The target was the [ribosomal protein bS18]-alanine N-acetyltransferase from Erysipelotrichaceae.

Target sequence: MIRQMIPADLDRICDLETISFKEAWTRDSFEYELSQNPFSHQIVLEEGGLILGYAIFWIMFEQAQLASIAVDPGYRKLGKGWQLLNQAIETAKAEGCELFTLEVRVGNAPARTMYEQRGFTPIHLSKNYYSDGEDALVMGLGI

Starting nanobody (VHH), numbered sequentially along the chain: QVQLVESGGGLVQPGRSLRLSCAASGYLRDYPYVAWYRQAPGKQRELVASILGFFYINYADSVKGRFTISRDNGKNTVYLQMNSLKPEDTAVYYCNVGLNSYWGQGTQVTVSS

Predicted complex (target, then binder):
């Protein structure tokens, strides 16, 4: 079941973030998203009382952007990332967005494949986007 | 809990250029909104330039064509390239991240006559 993220989720969300990313968001960053970022939407995928994944996305007038998405490593490749992504896209459509964008490391083939299968296409290459110097591929989807 | 440190200000002659930098603690990519504001003596703080998301870049009319805002998330830095400086550009320039959530201390830019 996908539901809104709440402050009580943050211990688990921070654990998932830390095991998923080299440049993990801090607890303060998630708290900012929940209470201080007027553009932010935050969802969790919960099954049997366990949070298995989350997504944070921003709705900025007519455009939306995926800010973070993660799935518990033990539950990957079971369609959970797809469920979260689709919910974010449907929420953005309901809010009147016309474009949904994201960035992804050029070397992250699994993530790029999922986005391409959902209909995202490359729109820009952001040079040296990540702190280790890797480029980001900016992808977009008309919605 | 983002701290912002501006640099690059100074005294310059009209027509010259300066590049302001704003170094952030933490990851700038986590914030869709970055901006530069300025405040001249006796005036209200005004927006100079902003970036929202990937594609929304806005400039004050007074600086269009002369100033360019950019962000480098790899270096966690926001820039303001200021060309063709005029005495009217004299102000303290402030970096803003997160739509008024975080502010730097400011850097003075003085365009002398």
């Amino acid at each position: 079941m996908i539901r809104q993220m709440i402050p009580a989720d943050l211990d688990r969300i921070c654990d998932l973030e830390t095991i998923s990313f080299k440049e993990a968001w801090t607890r303060d960053s998630f708290e900012y998203e929940l209470s201080q970022n007027p553009f932010s939407h935050q969802i969790v995928l919960e099954e049997g009382g366990l949070i298995l994944g989350y997504a944070i996305f921003w709705i900025m007038f007519e455009q939306a952007q995926l800010a973070s998405i993660a799935v518990d490593p033990g539950y990957r490749k079971l369609g959970k990332g797809w469920q979260l992504l689709n919910q974010a896209i449907e929420t953005a459509k309901a809010e009147g967005c016309e474009l949904f964008t994201l960035e992804v490391r050029v070397g992250n083939a699994p993530a790029r494949t999922m986005y391409e299968q959902r209909g995202f296409t490359p729109i820009h290459l952001s040079k040296n986007y990540y702190s280790d110097g890797e480029d980001a591929l900016v992808m977009g989807l008309g919605i | 809990q983002v701290q912002l440190v501006e640099s690059g200000g100074g005294l310059v002659q009209p027509g010259r250029s300066l590049r302001l930098s704003c170094a952030a603690s933490g990851y700038l990519r986590d914030y869709p909104y970055v901006a530069w504001y300025r405040q001249a003596p006796g005036k209200q703080r005004e927006l100079v330039a902003s970036i929202l998301g990937f594609f929304y870049i806005n400039y004050a009319d007074s600086v269009k064509g002369r100033f360019t805002i950019s962000r480098d998330n790899g270096k966690n830095t926001v820039y303001l390239q200021m060309n063709s400086l005029k005495p009217e550009d004299t102000a303290v320039y402030y970096c803003n991240v997160g739509l008024n959530s975080y502010w730097g201390q400011g850097t003075q830019v003085t365009v002398s006559s």

All structures and outcomes were computed rather than measured, with each effect judged by comparing predicted interfaces.

## Variant 1: Leu52 and Phe55

What Leu52 to Lys and Phe55 to Ser did together was reduce predicted binding relative to the starting design, which remained the incumbent. Neither design could be placed reliably on the target, so contacts offered no explanation. Both edits made hydrophobic CDR2 residues polar and may have removed useful nonpolar surface.

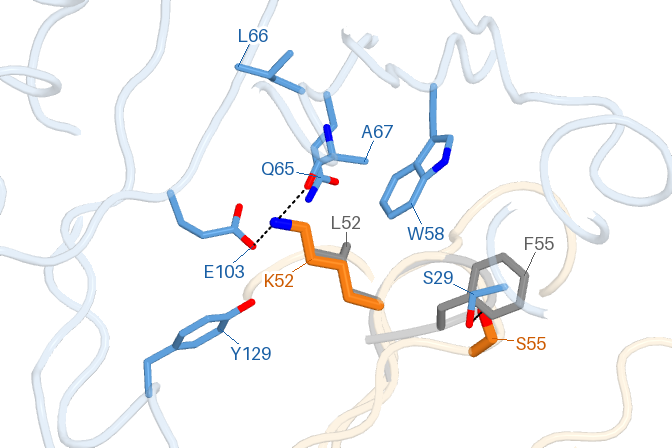
Leu52 to Lys and Phe55 to Ser, with the old binder laid onto the new pose, showing old side chains in gray, new ones in orange and target residues, including Trp58, Gln65 and Glu103, in blue. Here and below, any dashes link polar atoms that lie close in one sampled model; the discussion ignores those that don't recur across predictions.

## Variant 2: Leu52 and Ser101

Leu52 to Phe in CDR2 with Ser101 to Ala in CDR3, compared with the incumbent, was predicted to reduce affinity. The binding geometry was again uncertain. Position 52 stayed hydrophobic but grew bulkier, while position 101 lost a hydroxyl, and either could have been responsible. Both edits were dropped.

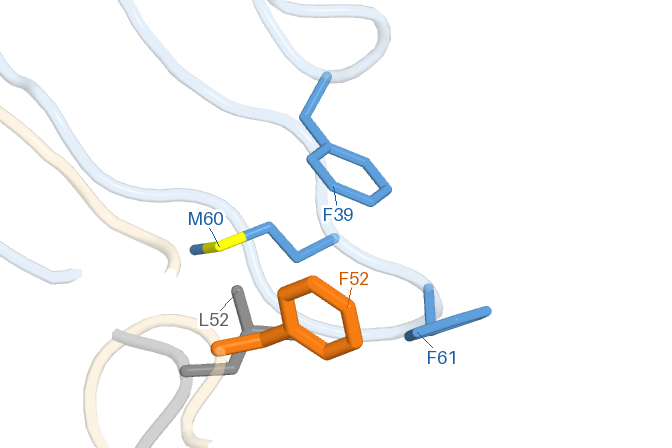
Leu52 to Phe, with target residues Phe39, Met60 and Phe61.

## Variant 3: Asp30 and Tyr102

With Asp30 to Gly in CDR1 and Tyr102 to Lys in CDR3, the binder was predicted to hold the target about as tightly as before. Without a dependable pose for either design, two harmless edits could not be distinguished from two that cancelled out. The starting design stayed the incumbent.

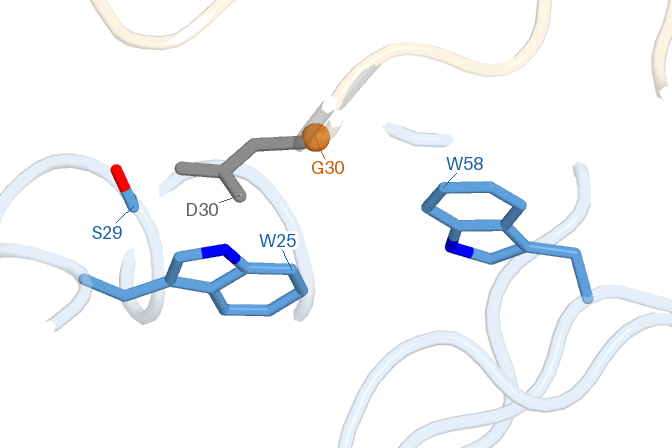
Asp30 to Gly, with target residues Trp25, Ser29 and Trp58.

## Variant 4: Leu99 and Ser101

The joint effect of Leu99 to His and Ser101 to Gly, both in CDR3, was to boost predicted binding, and this variant became the incumbent. The binder now settled into a credible pose. Its His99 brushed target Tyr32 and Pro38, while Gly101 had no consistent partner on the target. Such light contact did not explain the gain. The loop may have adopted a more suitable shape, but neither edit could be credited alone.

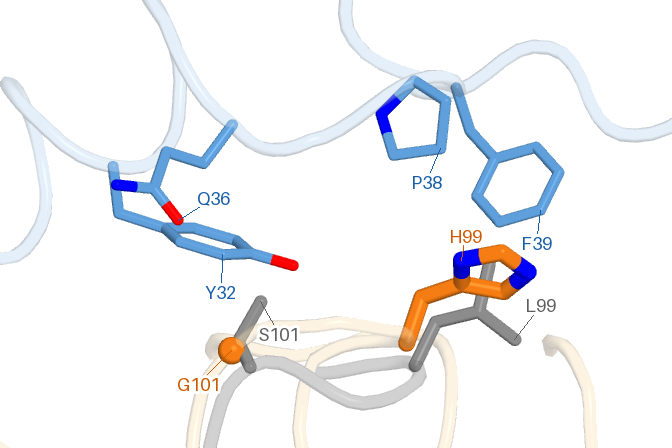
Leu99 to His and Ser101 to Gly, with target residues Tyr32, Gln36, Pro38 and Phe39.

## Variant 5: Tyr27

Tyr27 to Asp in CDR1 was predicted to lower affinity relative to the incumbent and was not kept. The tyrosine had rested against target Glu23, whereas the variant had no well-defined placement. Aspartate removed the ring and would have brought a negative charge near a glutamate, so lost packing and repulsion were both plausible causes.

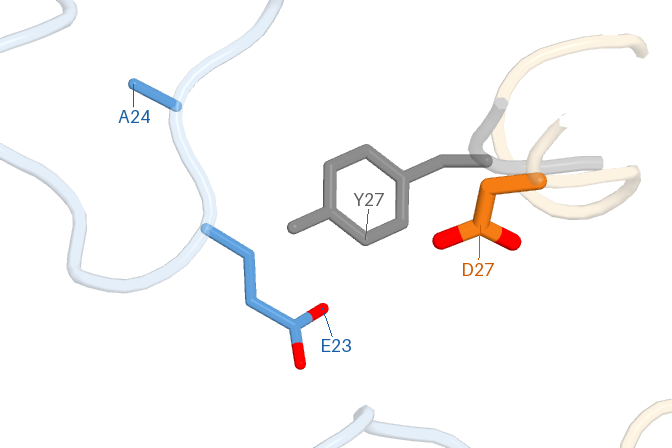
Tyr27 to Asp, with target residues Glu23 and Ala24.

## Variant 6: Gly98

With Gly98 to Met in CDR3, the modelled binder appeared to bind less tightly, so glycine stayed. The backbone of Gly98 had formed a hydrogen bond to target Tyr32, and after the edit the pose became uncertain. A backbone lying that close to the target may have left no room for a long side chain.

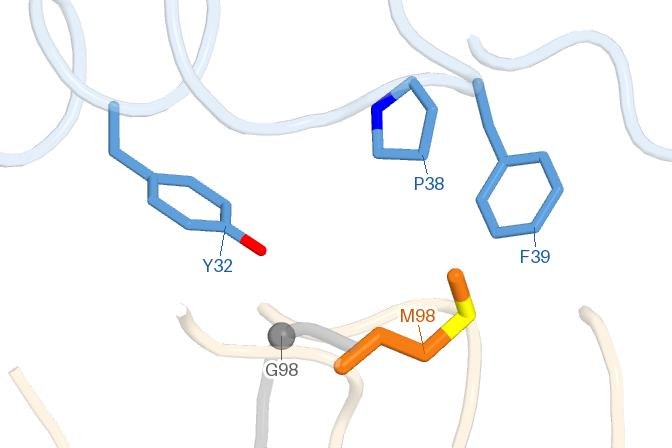
Gly98 to Met, with target residues Tyr32, Pro38 and Phe39.

## Variant 7: Arg29

What Arg29 to Tyr did was weaken predicted binding, and the incumbent stood. This CDR1 arginine had formed a salt bridge with target Glu23, hydrogen-bonded to its backbone, and lain against Glu23, Tyr129 and Tyr130. No reliable contacts could be assigned to the tyrosine. Its ring could in principle supply packing but no positive charge, which suggested that the pairing with Glu23 mattered.

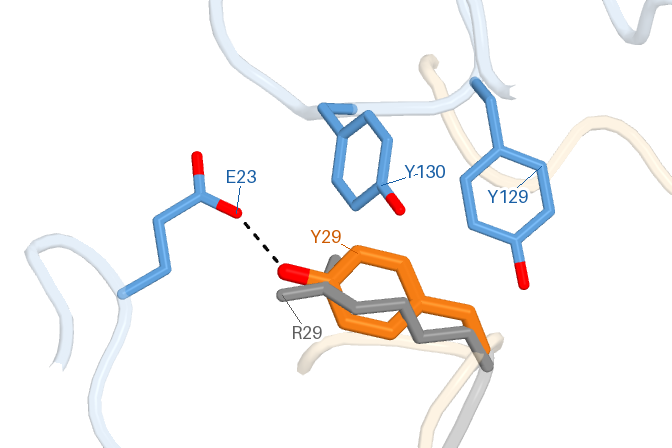
Arg29 to Tyr, with target residues Glu23, Tyr129 and Tyr130.

## Variant 8: Tyr56

Tyr56 to Leu in CDR2, set against the incumbent, was predicted to reduce affinity and was discarded. The tyrosine had nestled against target Met60, Phe61 and Gln63 while hydrogen-bonding to the side chain and backbone of Glu62. With leucine the pose was unresolved. Leucine kept hydrophobic bulk but had no polar group, so the loss of side-chain hydrogen bonding was a likely cost.

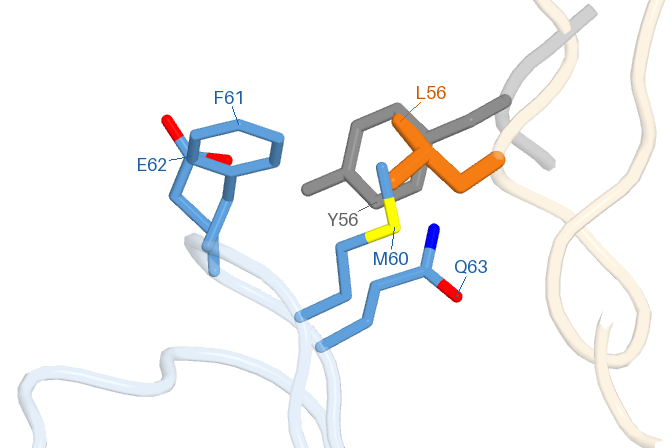
Tyr56 to Leu, with target residues Met60, Phe61, Glu62 and Gln63.

## Variant 9: Arg29 and Tyr102

With Arg29 to Glu and Tyr102 to Pro, the binder was predicted to bind far less tightly, and neither edit was kept. The variant could not be positioned with confidence. Glutamate reversed the charge that had paired with target Glu23, probably turning attraction into repulsion. Binder Tyr102 had only grazed target Tyr32, but proline could have distorted CDR3, so the large loss could not be assigned to position 29 alone.

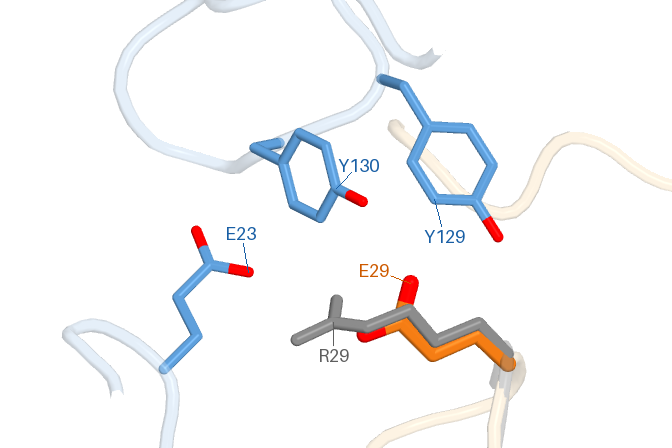
Arg29 to Glu, with the variant laid onto the earlier design's pose beside target Glu23, Tyr129 and Tyr130.

## Variant 10: Gly98

The effect of Gly98 to Ala was to reduce predicted binding, leaving the incumbent in place. The pose in which the glycine backbone bonded to target Tyr32 gave way to an uncertain one. Since even a methyl group was unfavorable, the position probably either lacked space or needed a backbone conformation that glycine adopts most easily.

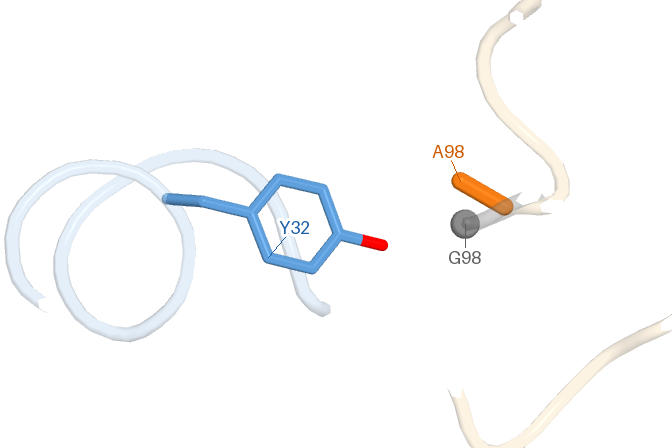
Gly98 to Ala, with target residue Tyr32.

## Variant 11: Arg29 and Tyr102

Arg29 to Met with Tyr102 to Arg was predicted to cut affinity sharply relative to the incumbent, and the pair was dropped. No trustworthy pose emerged. Methionine kept much of arginine's length but could not form the salt bridge to target Glu23, a shortcoming shared by every replacement at position 29. The edit at 102, where tyrosine had lightly touched target Tyr32, may have added to the loss.

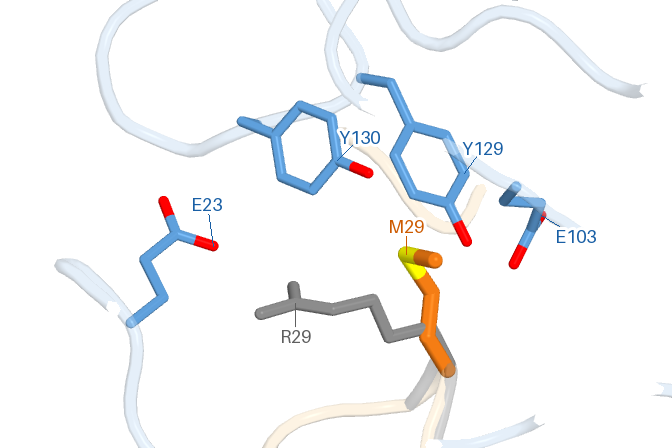
Arg29 to Met, with the variant laid onto the earlier design's pose beside target Glu23, Glu103, Tyr129 and Tyr130.

## Variant 12: Tyr56

With Tyr56 to Gln, the modelled binder appeared to bind about as tightly, and the incumbent kept its tyrosine. Glutamine gave up the ring's packing against target Met60, Phe61 and Gln63 and the bonds to Glu62, but formed a hydrogen bond to the Met60 backbone. Taken with the leucine result, this suggested that hydrogen bonding to this stretch of the target mattered more than hydrophobic bulk.

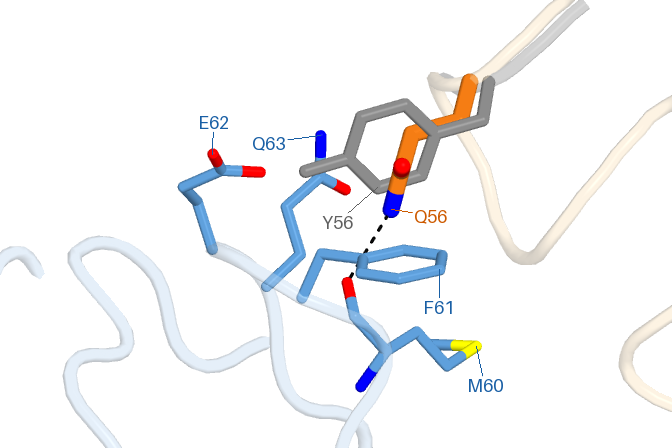
Tyr56 to Gln, with target residues Met60, Phe61, Glu62 and Gln63.

## Variant 13: Phe54

What Phe54 to Val did was lower predicted binding, so it was not carried forward. The CDR2 phenylalanine had lain across Gln65, Thr101, Glu103 and Val138 on the target's strands, while the valine variant had no settled placement. A short, branched side chain probably could not span that surface.

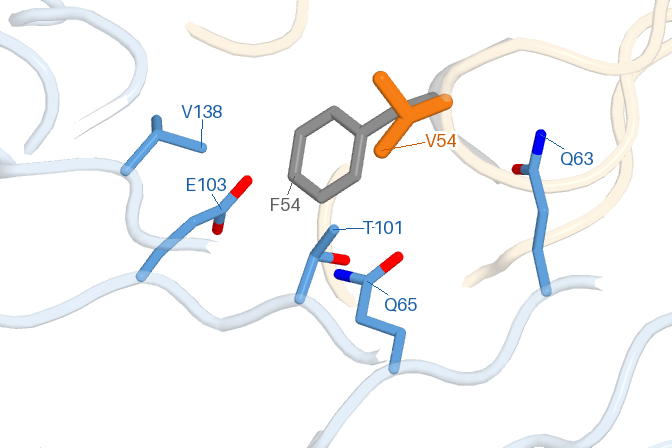
Phe54 to Val, with target residues Gln63, Gln65, Thr101, Glu103 and Val138.

## Variant 14: Phe54

Phe54 to Arg, compared with the incumbent, was predicted to roughly preserve affinity, and phenylalanine stayed. Arginine maintained packing with target Thr101, Glu103 and Val138, lost it with Gln65, and added a hydrogen bond to Thr101 and a salt bridge with Glu103. Elsewhere, binder Pro32 came against target Asn37, and binder Asn73 lost its hydrogen bond to target Tyr129. The partly polar patch seemed to accept either large side chain, although the new polar bonds brought no net gain.

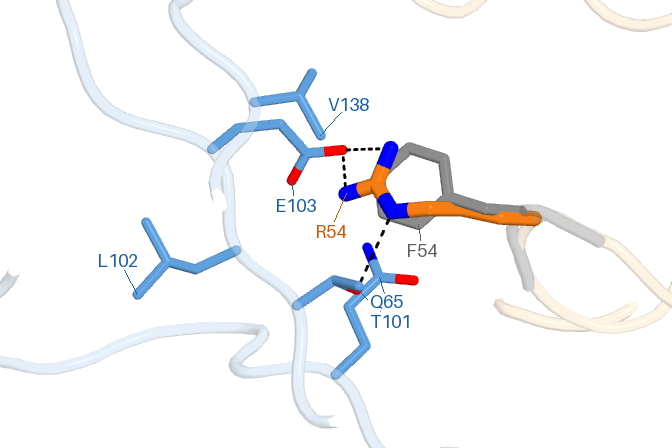
Phe54 to Arg, with target residues including Gln65, Thr101, Glu103 and Val138.

## Variant 15: Gly53

With Gly53 to Leu in CDR2, the binder was expected to bind much less tightly, and the edit was rejected. The glycine had made only glancing contact with target Met60 and Gln65, and leucine left the pose in doubt. Sparse contact need not mean spare room: leucine may have collided with the target or bent the loop carrying binder Phe54 and Tyr56.

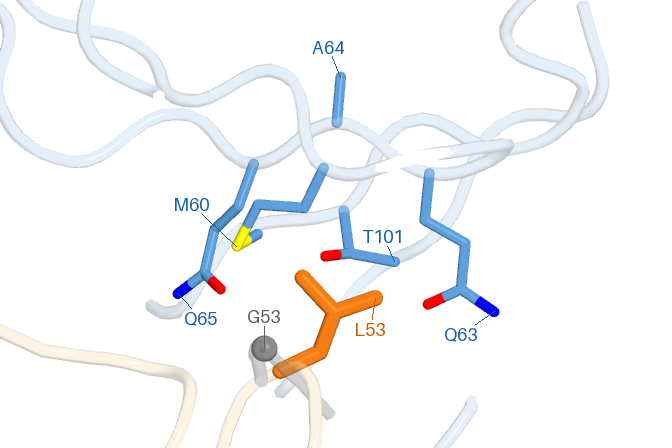
Gly53 to Leu, with target residues including Met60, Gln63, Gln65 and Thr101.

## Variant 16: Pro32

The effect of Pro32 to Asn in CDR1 was to boost predicted binding greatly, making this variant the incumbent. Proline had sat against target Trp58. Asparagine kept that contact, extended the packing to Met60 and formed a hydrogen bond to Asn37. Its amide probably suited a spot where polar and nonpolar target residues met, and removing proline may also have relaxed the loop.

Other contacts shifted too. Binder Tyr56 gained a hydrogen bond to the target Met60 backbone, while binder His99 settled against target Pro38 and took over from Gly98 the backbone hydrogen bond to target Tyr32. The benefit may therefore have been spread across the interface.

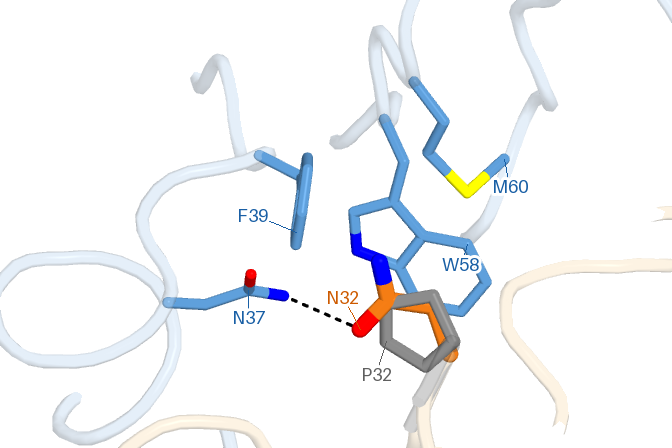
Pro32 to Asn, with target residues Asn37, Phe39, Trp58 and Met60.

## Variant 17: Asp30

Asp30 to His in CDR1, compared with the incumbent, was predicted to enhance affinity greatly and was kept. Both residues hydrogen-bonded to target Trp25 and lay against it, so the contacts alone did not explain the gain. The imidazole may have fitted the indole ring better, or shedding a negative charge may have helped near an acidic part of the target. Charge alone was a doubtful explanation, since glycine here had brought no gain, albeit alongside another edit.

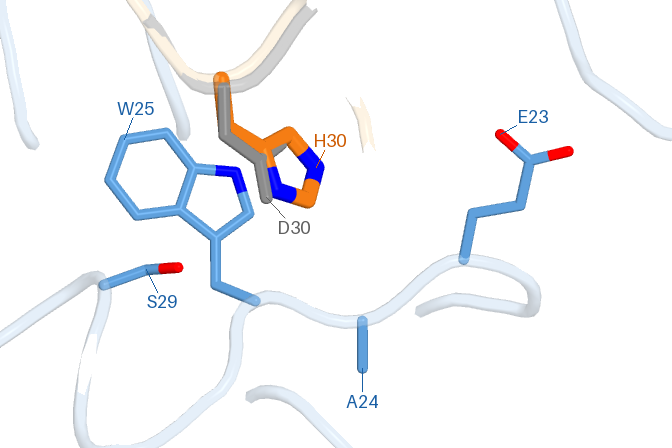
Asp30 to His, with target residues Glu23, Ala24, Trp25 and Ser29.

## The final design

Variant 17 was the best overall, carrying Asp30 to His, Pro32 to Asn, Leu99 to His and Ser101 to Gly. It was predicted to bind far better than the starting design, with a confidently modelled interface.

Final sequence: QVQLVESGGGLVQPGRSLRLSCAASGYLRHYNYVAWYRQAPGKQRELVASILGFFYINYADSVKGRFTISRDNGKNTVYLQMNSLKPEDTAVYYCNVGHNGYWGQGTQVTVSS

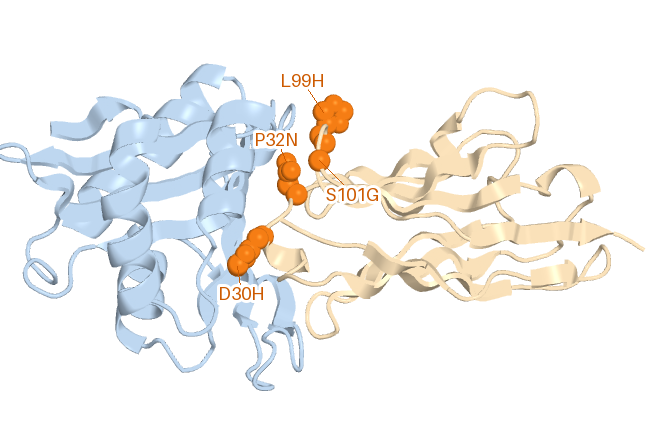
The whole final complex, with the target in pale blue, the binder in pale orange and side chains that differ from the start as orange spheres.

## What the predictions favored

In CDR1, the predictions favored tyrosine at 27 and positively charged arginine at 29 against target Glu23, histidine at 30 against target Trp25, and asparagine at 32 between target Asn37, Trp58 and Met60. The edits at 30 and 32 each gave a large gain on their own.

In CDR2, they favored a large side chain at 54, phenylalanine or arginine, over target Thr101, Glu103 and Val138, and a hydrogen-bonding one at 56, tyrosine or glutamine, near target Met60. Binder Leu52 covered target Phe39, Met60 and Phe61, and binder Phe55 met target Gln63, Leu99 and Thr101. Both looked suited to hydrophobic residues, though neither was edited alone.

In CDR3, His99 and Gly101 were favored as a pair, with the histidine meeting target Tyr32, Pro38 and Phe39. Binder Gln1, Tyr31, Asn73, Gly74 and Asn100 also formed hydrogen bonds to the target, but their preferences went untested.

The predictions argued against adding side chains at binder Gly53 or Gly98, removing the positive charge at 29, placing acidic residues beside target Glu23, shortening the side chain at 54, or leaving 56 without a polar group.